# Reshaping a nanobody against a YhcH/YjgK/YiaL family protein

The target, from Anaerosporobacter: MIYTELSDVKTYLGIHKNLDKALEYITTKDLLELSLGKNEVDGEEIFVNRMSYQTVEEQDSFYEAHVNYIDIHLALEGSENILVSDIRNMVEVKRELENDFIEYQGKSEAICNMQQNKVLILYPSDAHMVKVKDEEQKQVEKVVVKVKIK

The starting nanobody: QVQLVESGGGLVQAGGSLRLSCAASGRDVSFPTMGWFRQAPGKEREFVAAINYDGDKTYYADSVKGRFTISRDNAKNTVYLQMNSLKPEDTAVYYCAASVYYDFLSSNPRAYDYWGQGTQVTVSS

This is the structural model for those sequences.
């Protein structure tokens, strides 16, 4: 995983061509202009999901991981905690590979507080729990950039 | 802000059919996953069916496969559950659910962010 400042994301150029395009996109586009739902950047290679939800207690969320895509998480408004653990330290509960989704259970190894200046990049080995409140329950507006690596 | 409203419940004889509808209203939202759950008295809420945004992928609980069909009309922000060959064990409150998280089709109720108030389905023998 990579947890960094939005202003520093170009430090991570050169890992994968699709990741480079996605990092360029998030640093040059006004993400607030995106429609709710799926926004194509490069067909199925790169797309952005814009969404909004109320944060919850940790026990009301779950861990997930993806096989074919990297996630890039950015909060547009509000804040959340994203809990992260390596899938090798987790117990697989369910897989829905046609939707690029595996559900996990376990303990977090890291807690990433997501504010407007933060970027979280999650690889297939990074199980993550989203929607967790940081101090108080609130509405979060966010994007998730999906970056195909397989 | 977002409301899910179920309709179409009622009393039906075993072997009969019902069609449930769930309309989303409020802010313009596009839900990638919509689904149906049910809860009988004294039991945990159980998964029934889910459908992706495009309507080309569906997922059913084993107990309803071949009898129930989920569908959606995105122009109306509405999801449907066609229930055929109903059995007394299908008696429950049926809940519509929607997910704003765009990357899976799930039977986990924690994956759903919005819930309707439910509609009663009663199947008499």
């Amino acid at each position: 995983m990579i947890y960094t400042e939005l202003s520093d994301v170009k430090t991570y150029l050169g890992i994968h061509k699709n990741l480079d395009k996605a990092l360029e996109y998030i640093t040059t586009k006004d993400l607030l202009e995106l429609s709710l739902g799926k926004n194509e950047v490069d067909g199925e290679e790169i797309f952005v999901n814009r969404m909004s939800y109320q944060t919850v207690e940790e026990q009301d969320s779950f861990y997930e991981a993806h096989v074919n895509y990297i996630d890039i998480h950015l909060a547009l408004e509000g804040s959340e905690n994203i809990l992260v653990s390596d899938i090798r330290n987790m117990v697989e509960v369910k897989r829905e590979l046609e939707n690029d989704f595996i559900e996990y259970q376990g303990k977090s190894e890291a807690i990433c507080n997501m504010q407007q200046n933060k970027v979280l990049i999650l690889y297939p080995s990074d199980a993550h729990m989203v929607k967790v409140k940081d101090e108080e329950q609130k509405q979060v507006e966010k994007v998730v950039v999906k970056v195909k690596i397989k | 802000q977002v409301q899910l409203v179920e309709s179409g419940g009622g009393l039906v004889q075993a072997g009969g059919s019902l069609r449930l509808s769930c309309a989303a209203s409020g802010r313009d939202v596009s839900f990638p996953t919509m689904g149906w759950f049910r809860q009988a008295p004294g039991k945990e809420r159980e998964f029934v069916a889910a459908i992706n945004y495009d309507g080309d992928k569906t997922y059913y609980a084993d107990s309803v496969k071949g009898r129930f069909t989920i569908s959606r009309d995105n122009a109306k922000n509405t999801v449907y559950l066609q229930m055929n060959s109903l059995k007394p064990e299908d008696t429950a409150v049926y809940y519509c659910a929607a997910s704003v998280y765009y990357d899976f089709l799930s039977s986990n109720p924690r994956a759903y962010d919005y819930w309707g108030q439910g509609t009663q389905v009663t199947v008499s023998s």

Numbering runs sequentially along each chain, with no antibody scheme. All structures and binding outcomes here are predicted rather than measured.

The target site is made mostly of strands and loops. It mixes nonpolar and aromatic side chains (Met51, Tyr53, Phe62, Phe101, Val130) with charged ones (Lys94, Glu103, Lys131, Glu141). The nanobody meets it mainly through its CDR3 loop, with help from Arg27 in CDR1 and Tyr59 in CDR2. Substitutions are all in the binder, and the starting design is the first running best.

## Trial 1

Would changing valine 100 to methionine, leucine 105 to tyrosine and serine 107 to asparagine improve predicted binding? No, it is a setback.

In the running best, Val100 rests against the target's Tyr53, Leu105 grazes its Glu96 and Asn99, and Ser107 hydrogen-bonds to its Lys94. All three CDR3 replacements are bulkier and may crowd the interface, but the variant has no reliable pose to confirm this.

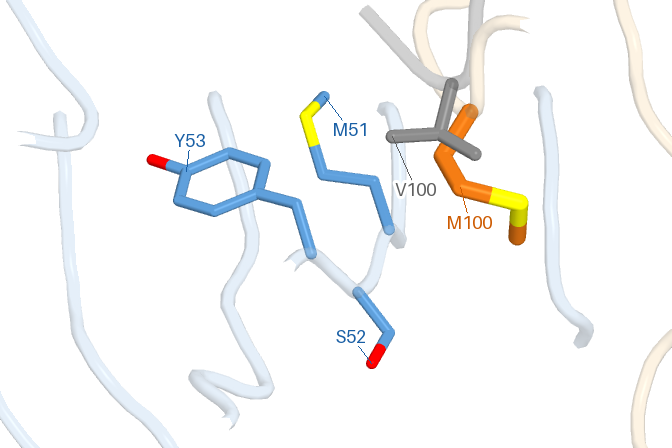
Valine 100 to methionine near the target's Met51, Ser52 and Tyr53, with the old side chain gray, the new one orange and target residues blue. Only one of the repeated predictions is pictured each time, with dashes for its possible hydrogen bonds; a bond that most other predictions lack is treated as absent in the text.

## Trial 2

With tyrosine 59 to phenylalanine, tyrosine 102 to arginine and aspartate 103 to glutamate, is the predicted binding tighter or looser? Much looser.

Phenylalanine lacks the hydroxyl that lets Tyr59 hydrogen-bond to the target's Lys94. In CDR3, Tyr102 and Asp103 only brush the target's Asn49 and Asn99, respectively. The variant cannot be placed confidently, and no single substitution can be blamed.

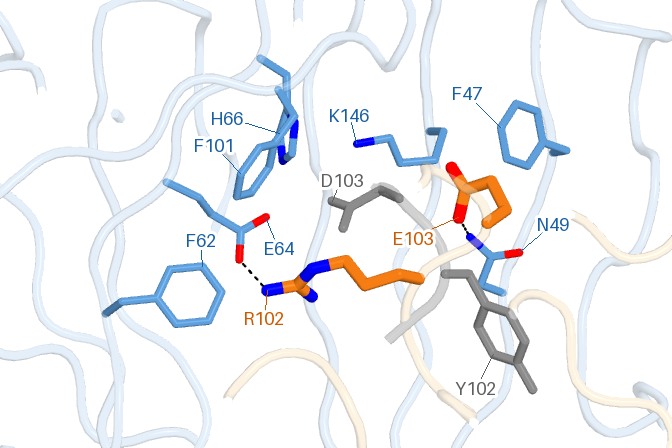
Tyrosine 102 to arginine and aspartate 103 to glutamate, with target residues including Asn49, Phe62, Glu64 and Phe101.

## Trial 3

Could you tell me whether tyrosine 114 to glutamate improves the computed affinity? No, it holds about steady.

This CDR3 tyrosine just reaches the target's Ser52 and Gln139, and glutamate makes no lasting contact. Elsewhere, the binder's Arg27 loses its salt bridge while Tyr59, Leu105 and Ser107 gain contacts. The ring seems to contribute little in this design.

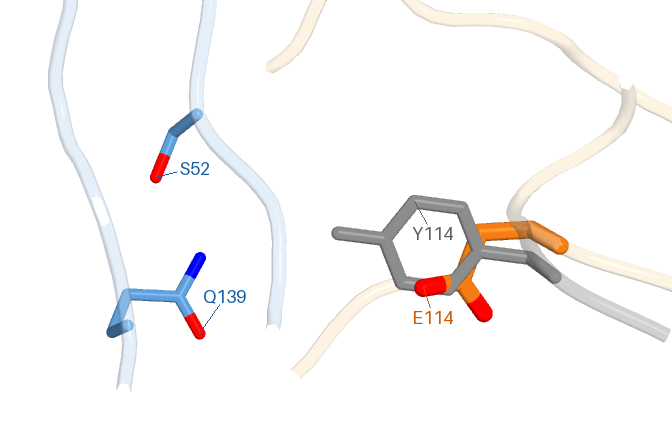
Tyrosine 114 to glutamate beside the target's Ser52 and Gln139.

## Trial 4

Does valine 100 to asparagine reduce the predicted affinity? No, it leaves it roughly as is.

Valine lies against the target's Tyr53, whereas asparagine settles on its Ser52 and hydrogen-bonds to that residue's backbone. A polar contact apparently substitutes for a nonpolar one. The binder's Arg27 again loses its salt bridge, and Tyr59 and Ser107 pick up the target's Glu96.

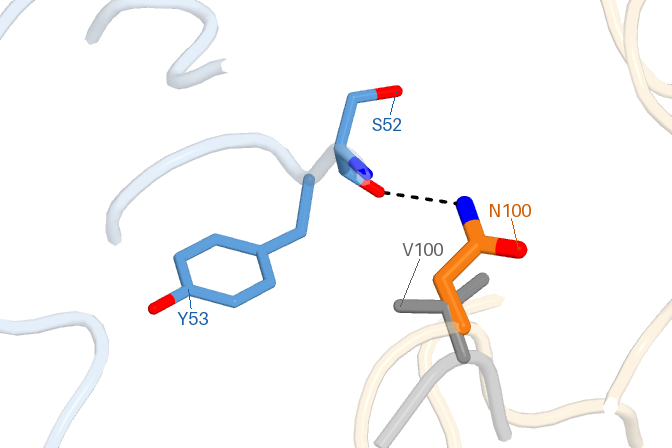
Valine 100 to asparagine beside the target's Ser52 and Tyr53.

## Trial 5

Would a variant with tyrosine 101 to glycine, tyrosine 102 to phenylalanine and serine 107 to threonine be expected to improve on the running best? No, it is a major setback.

Tyr101 in CDR3 covers the target's Met51 and Val130, and glycine has no side chain to do so. That is a plausible cause, but the other substitutions are not separated from it, and no dependable pose emerges.

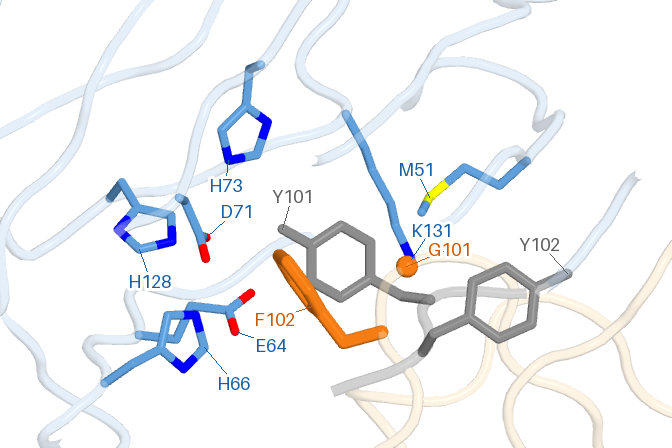
Tyrosine 101 to glycine and tyrosine 102 to phenylalanine, with target residues including Met51, Glu64, His73 and Lys131.

## Trial 6

Does arginine 27 to glutamine give a tighter or a looser modelled binder? Neither, it roughly matches the running best.

Arg27 forms a salt bridge with the target's Glu141, while neutral glutamine has no steady partner. The binder's Tyr59 gains contact with the target's Glu96. The bridge appears dispensable, as exposed charge pairs often are.

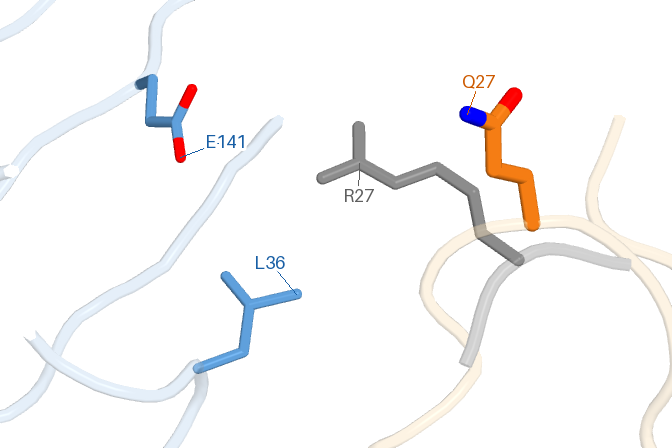
Arginine 27 to glutamine near the target's Leu36 and Glu141.

## Trial 7

Do tyrosine 102 to arginine, serine 106 to alanine and aspartate 113 to leucine improve the predicted affinity? No, it drops sharply.

Leucine cannot keep the salt bridge from Asp113 in CDR3 to the target's Lys131. Tyr102 and Ser106 make only glancing contacts, with the target's Asn49 and Glu96. No trustworthy pose results. Arg102 also appears in trial 2, so the lost bridge is only one suspect.

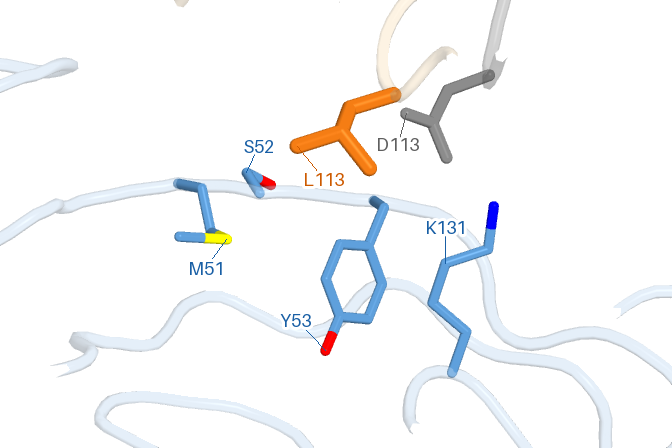
Aspartate 113 to leucine near the target's Met51, Ser52, Tyr53 and Lys131.

## Trial 8

Does asparagine 108 to aspartate reduce the expected affinity? No, it raises it greatly, and this variant becomes the running best.

Asn108 in CDR3 hydrogen-bonds to the target's Glu103. Aspartate puts a negative charge near that same acid, which would normally be unfavorable. However, the binder's Arg110 now forms a salt bridge with Glu103, while its hydrogen bond to the target's Gln59 backbone disappears, as does the one from Ser107 to the target's Lys94. Aspartate may help position the arginine, though the contacts do not fully explain so large a gain.

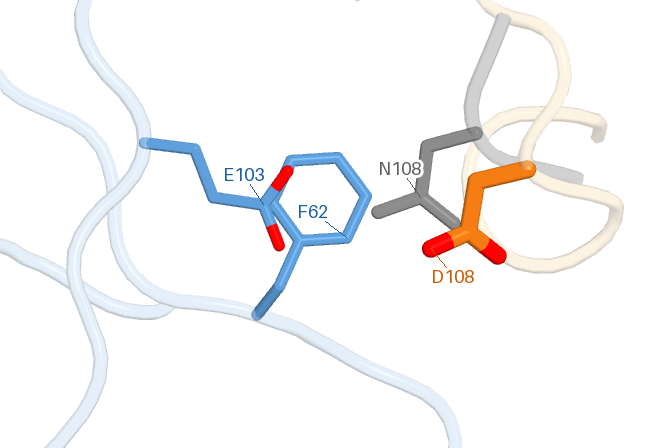
Asparagine 108 to aspartate beside the target's Phe62 and Glu103.

## Trial 9

Would aspartate 103 to tyrosine, phenylalanine 104 to proline and alanine 111 to tyrosine improve predicted binding? Yes, by a wide margin, and all three join Asp108 in the running best.

Where Asp103 barely reaches the target, Tyr103 lies against its Phe62, Glu64 and Phe101 and hydrogen-bonds to Glu64. Pro104 keeps phenylalanine's contacts with the target's Asn99 and Phe101, trades Phe62 for Glu96, and may stiffen the loop. Ala111 touches only the target's Phe62, whereas Tyr111 also meets its Phe101 and Lys94 and hydrogen-bonds to Lys94 and Glu103.

Tyrosine plausibly suits this aromatic patch with a charged rim because it offers both a ring and a hydroxyl. The binder's Tyr101 also leaves the target's Glu64 and His73 and hydrogen-bonds to its Tyr53 and Lys142, while Lys57 in CDR2 pairs with the target's Glu98. The credit belongs to the substitutions as a group.

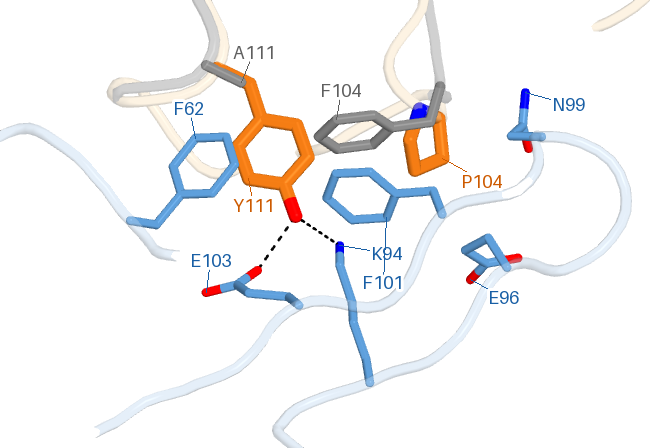
Phenylalanine 104 to proline and alanine 111 to tyrosine, with target residues including Phe62, Lys94, Phe101 and Glu103.

## Trial 10

Is the arginine 27 to lysine variant predicted to bind more tightly or more loosely? Neither, it is about level.

Arg27 now rests on the target's Leu36 and pairs with its Glu141, but also sits near its like-charged Arg50. Lysine merely skims Leu36, and the binder's Tyr111 loses its hydrogen bond to the target's Lys94. As in trial 6, little seems to depend on the bridge.

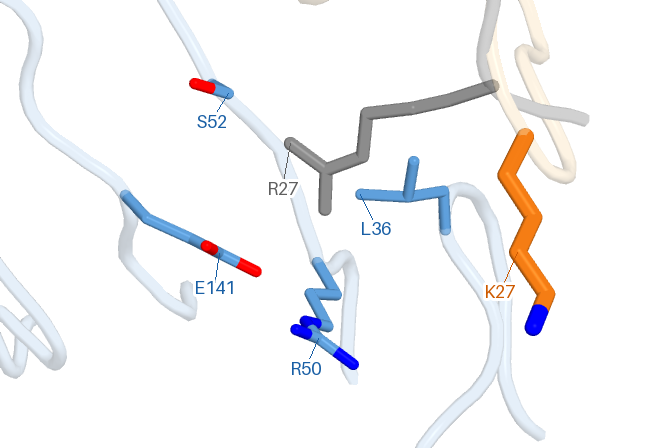
Arginine 27 to lysine near the target's Leu36, Arg50, Ser52 and Glu141.

## Trial 11

Can you say whether arginine 27 to glutamine, tyrosine 102 to methionine and serine 106 to glycine improve the computed affinity? No, it falls steeply.

Gln27 keeps only a light touch on the target's Leu36. Tyr102 sits against the target's Asn49, but methionine just grazes its Asn99, and Gly106 loses serine's faint contact with its Lys94. The binder's Tyr101, Tyr103 and Tyr111 each lose contacts too. Since Gln27 alone is neutral in the starting design, the CDR3 substitutions are likelier causes, perhaps by unsettling the loop.

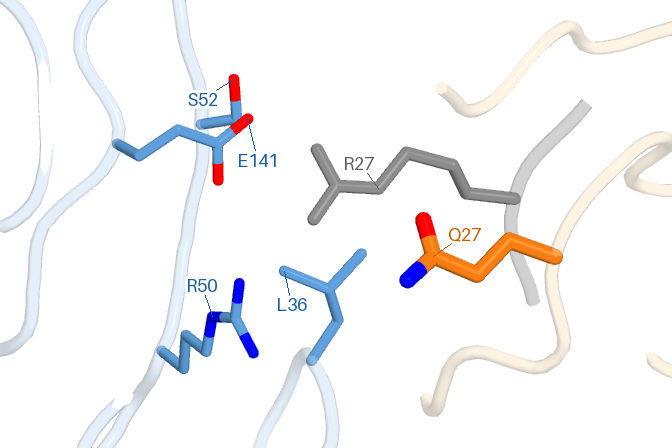
Arginine 27 to glutamine near the target's Leu36, Arg50, Ser52 and Glu141.

## Trial 12

Do tyrosine 101 to glutamate, proline 104 to tyrosine and tyrosine 111 to glutamine reduce the predicted affinity? Yes, severely.

These substitutions remove the rings covering the target's Met51 and Val130 and its Phe62 and Phe101, and replace a compact proline with a bulky residue. Lost packing is a reasonable guess, but the variant has no convincing pose to inspect.

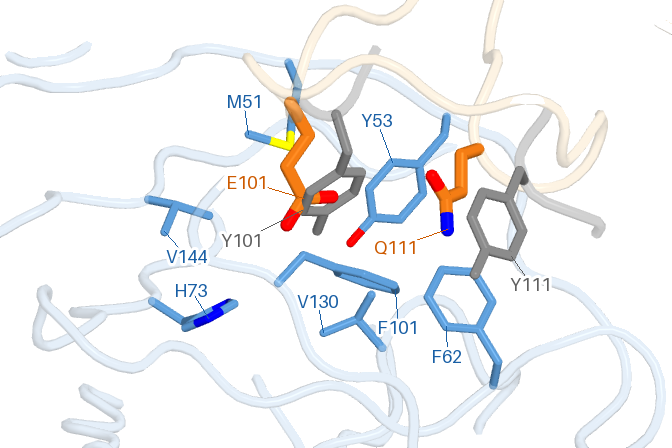
Tyrosine 101 to glutamate and tyrosine 111 to glutamine, with target residues including Met51, Phe62, Phe101 and Val130.

## Trial 13

Would tyrosine 101 to alanine improve the modelled binding? No, it is a large setback.

Tyr101 nestles among the target's Met51, Tyr53, Val130 and Lys131, hydrogen-bonding to Tyr53 and Lys142. Alanine holds none of these contacts, and the binder's Val100, Tyr102 and Pro104 lose contacts as well. This isolated substitution points to Tyr101 as an anchor, consistent with trials 5 and 12.

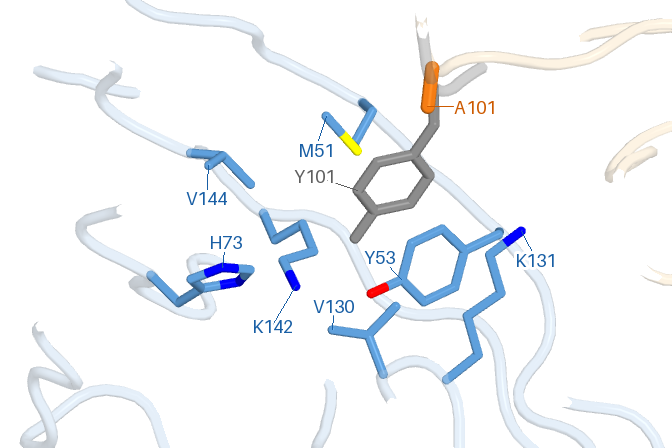
Tyrosine 101 to alanine, with target residues including Met51, Tyr53, Val130, Lys131 and Lys142.

## Trial 14

With tyrosine 103 to aspartate, aspartate 108 to asparagine and tyrosine 111 to alanine, is binding expected to be tighter or looser? Far looser.

These reversions leave only Pro104 changed from the start. Asp103 has no steady contact, Ala111 retains only the target's Phe62, and Asn108 touches Phe62 and regains its hydrogen bond to the target's Glu103. The pose shifts, with the binder's Arg27 letting go and Tyr59, Leu105 and Ser107 gaining contacts. Proline alone evidently cannot sustain the gains.

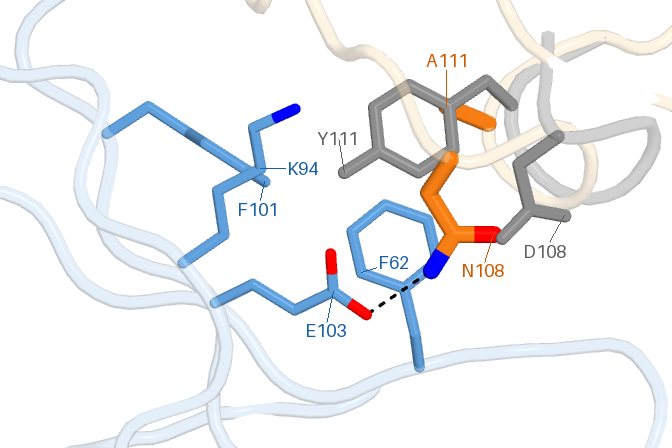
Tyrosine 111 to alanine and aspartate 108 to asparagine near the target's Phe62, Lys94, Phe101 and Glu103.

## Trial 15

Does serine 106 to arginine improve the predicted affinity? No, it drops a long way.

Ser106 only brushes the target's Lys94. A long, positive side chain might repel that lysine or disturb the loop, but without a credible pose the cause stays uncertain.

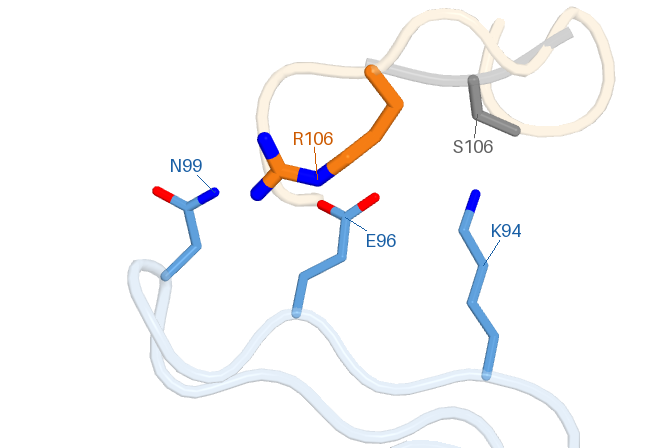
Serine 106 to arginine near the target's Lys94, Glu96 and Asn99.

## What this target wants from a binder

The best design comes from trial 9: QVQLVESGGGLVQAGGSLRLSCAASGRDVSFPTMGWFRQAPGKEREFVAAINYDGDKTYYADSVKGRFTISRDNAKNTVYLQMNSLKPEDTAVYYCAASVYYYPLSSDPRYYDYWGQGTQVTVSS

It carries Tyr103, Pro104, Asp108 and Tyr111, has a confidently modelled interface, and is predicted to bind far better than the start.

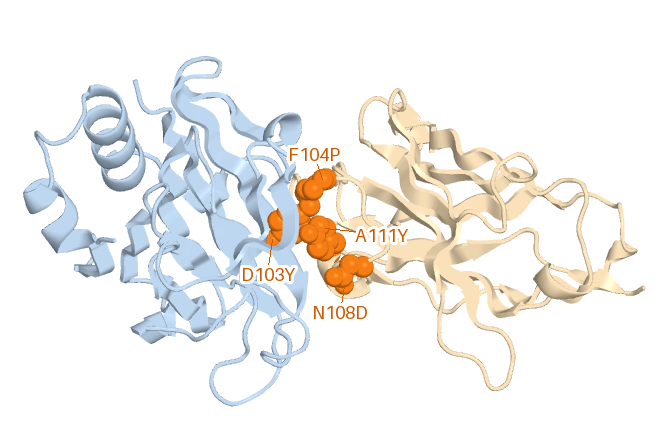
The whole final complex, with the target pale blue, the binder pale orange and side chains that differ from the start as orange spheres.

The predictions favor a CDR3 rich in tyrosine. The binder's Tyr101 is the clearest anchor, filling the target's surface around Met51, Tyr53 and Val130. Tyr103 and Tyr111, favored as a set with Pro104, cover the target's Phe62 and Phe101 and hydrogen-bond to the charged rim. Aspartate is favored over asparagine at binder position 108, possibly because it helps Arg110 pair with the target's Glu103.

Binder position 27 tolerates glutamine or lysine. Asn100 and Glu114 are each tolerated in the starting design, although Tyr114 makes fuller contacts in the best one.

The predictions argue against shrinking the binder's Tyr101 or putting arginine at 106. Its Tyr102 and Asp113 are also safer kept, since every variant altering them is predicted to be far worse, though neither is tested alone.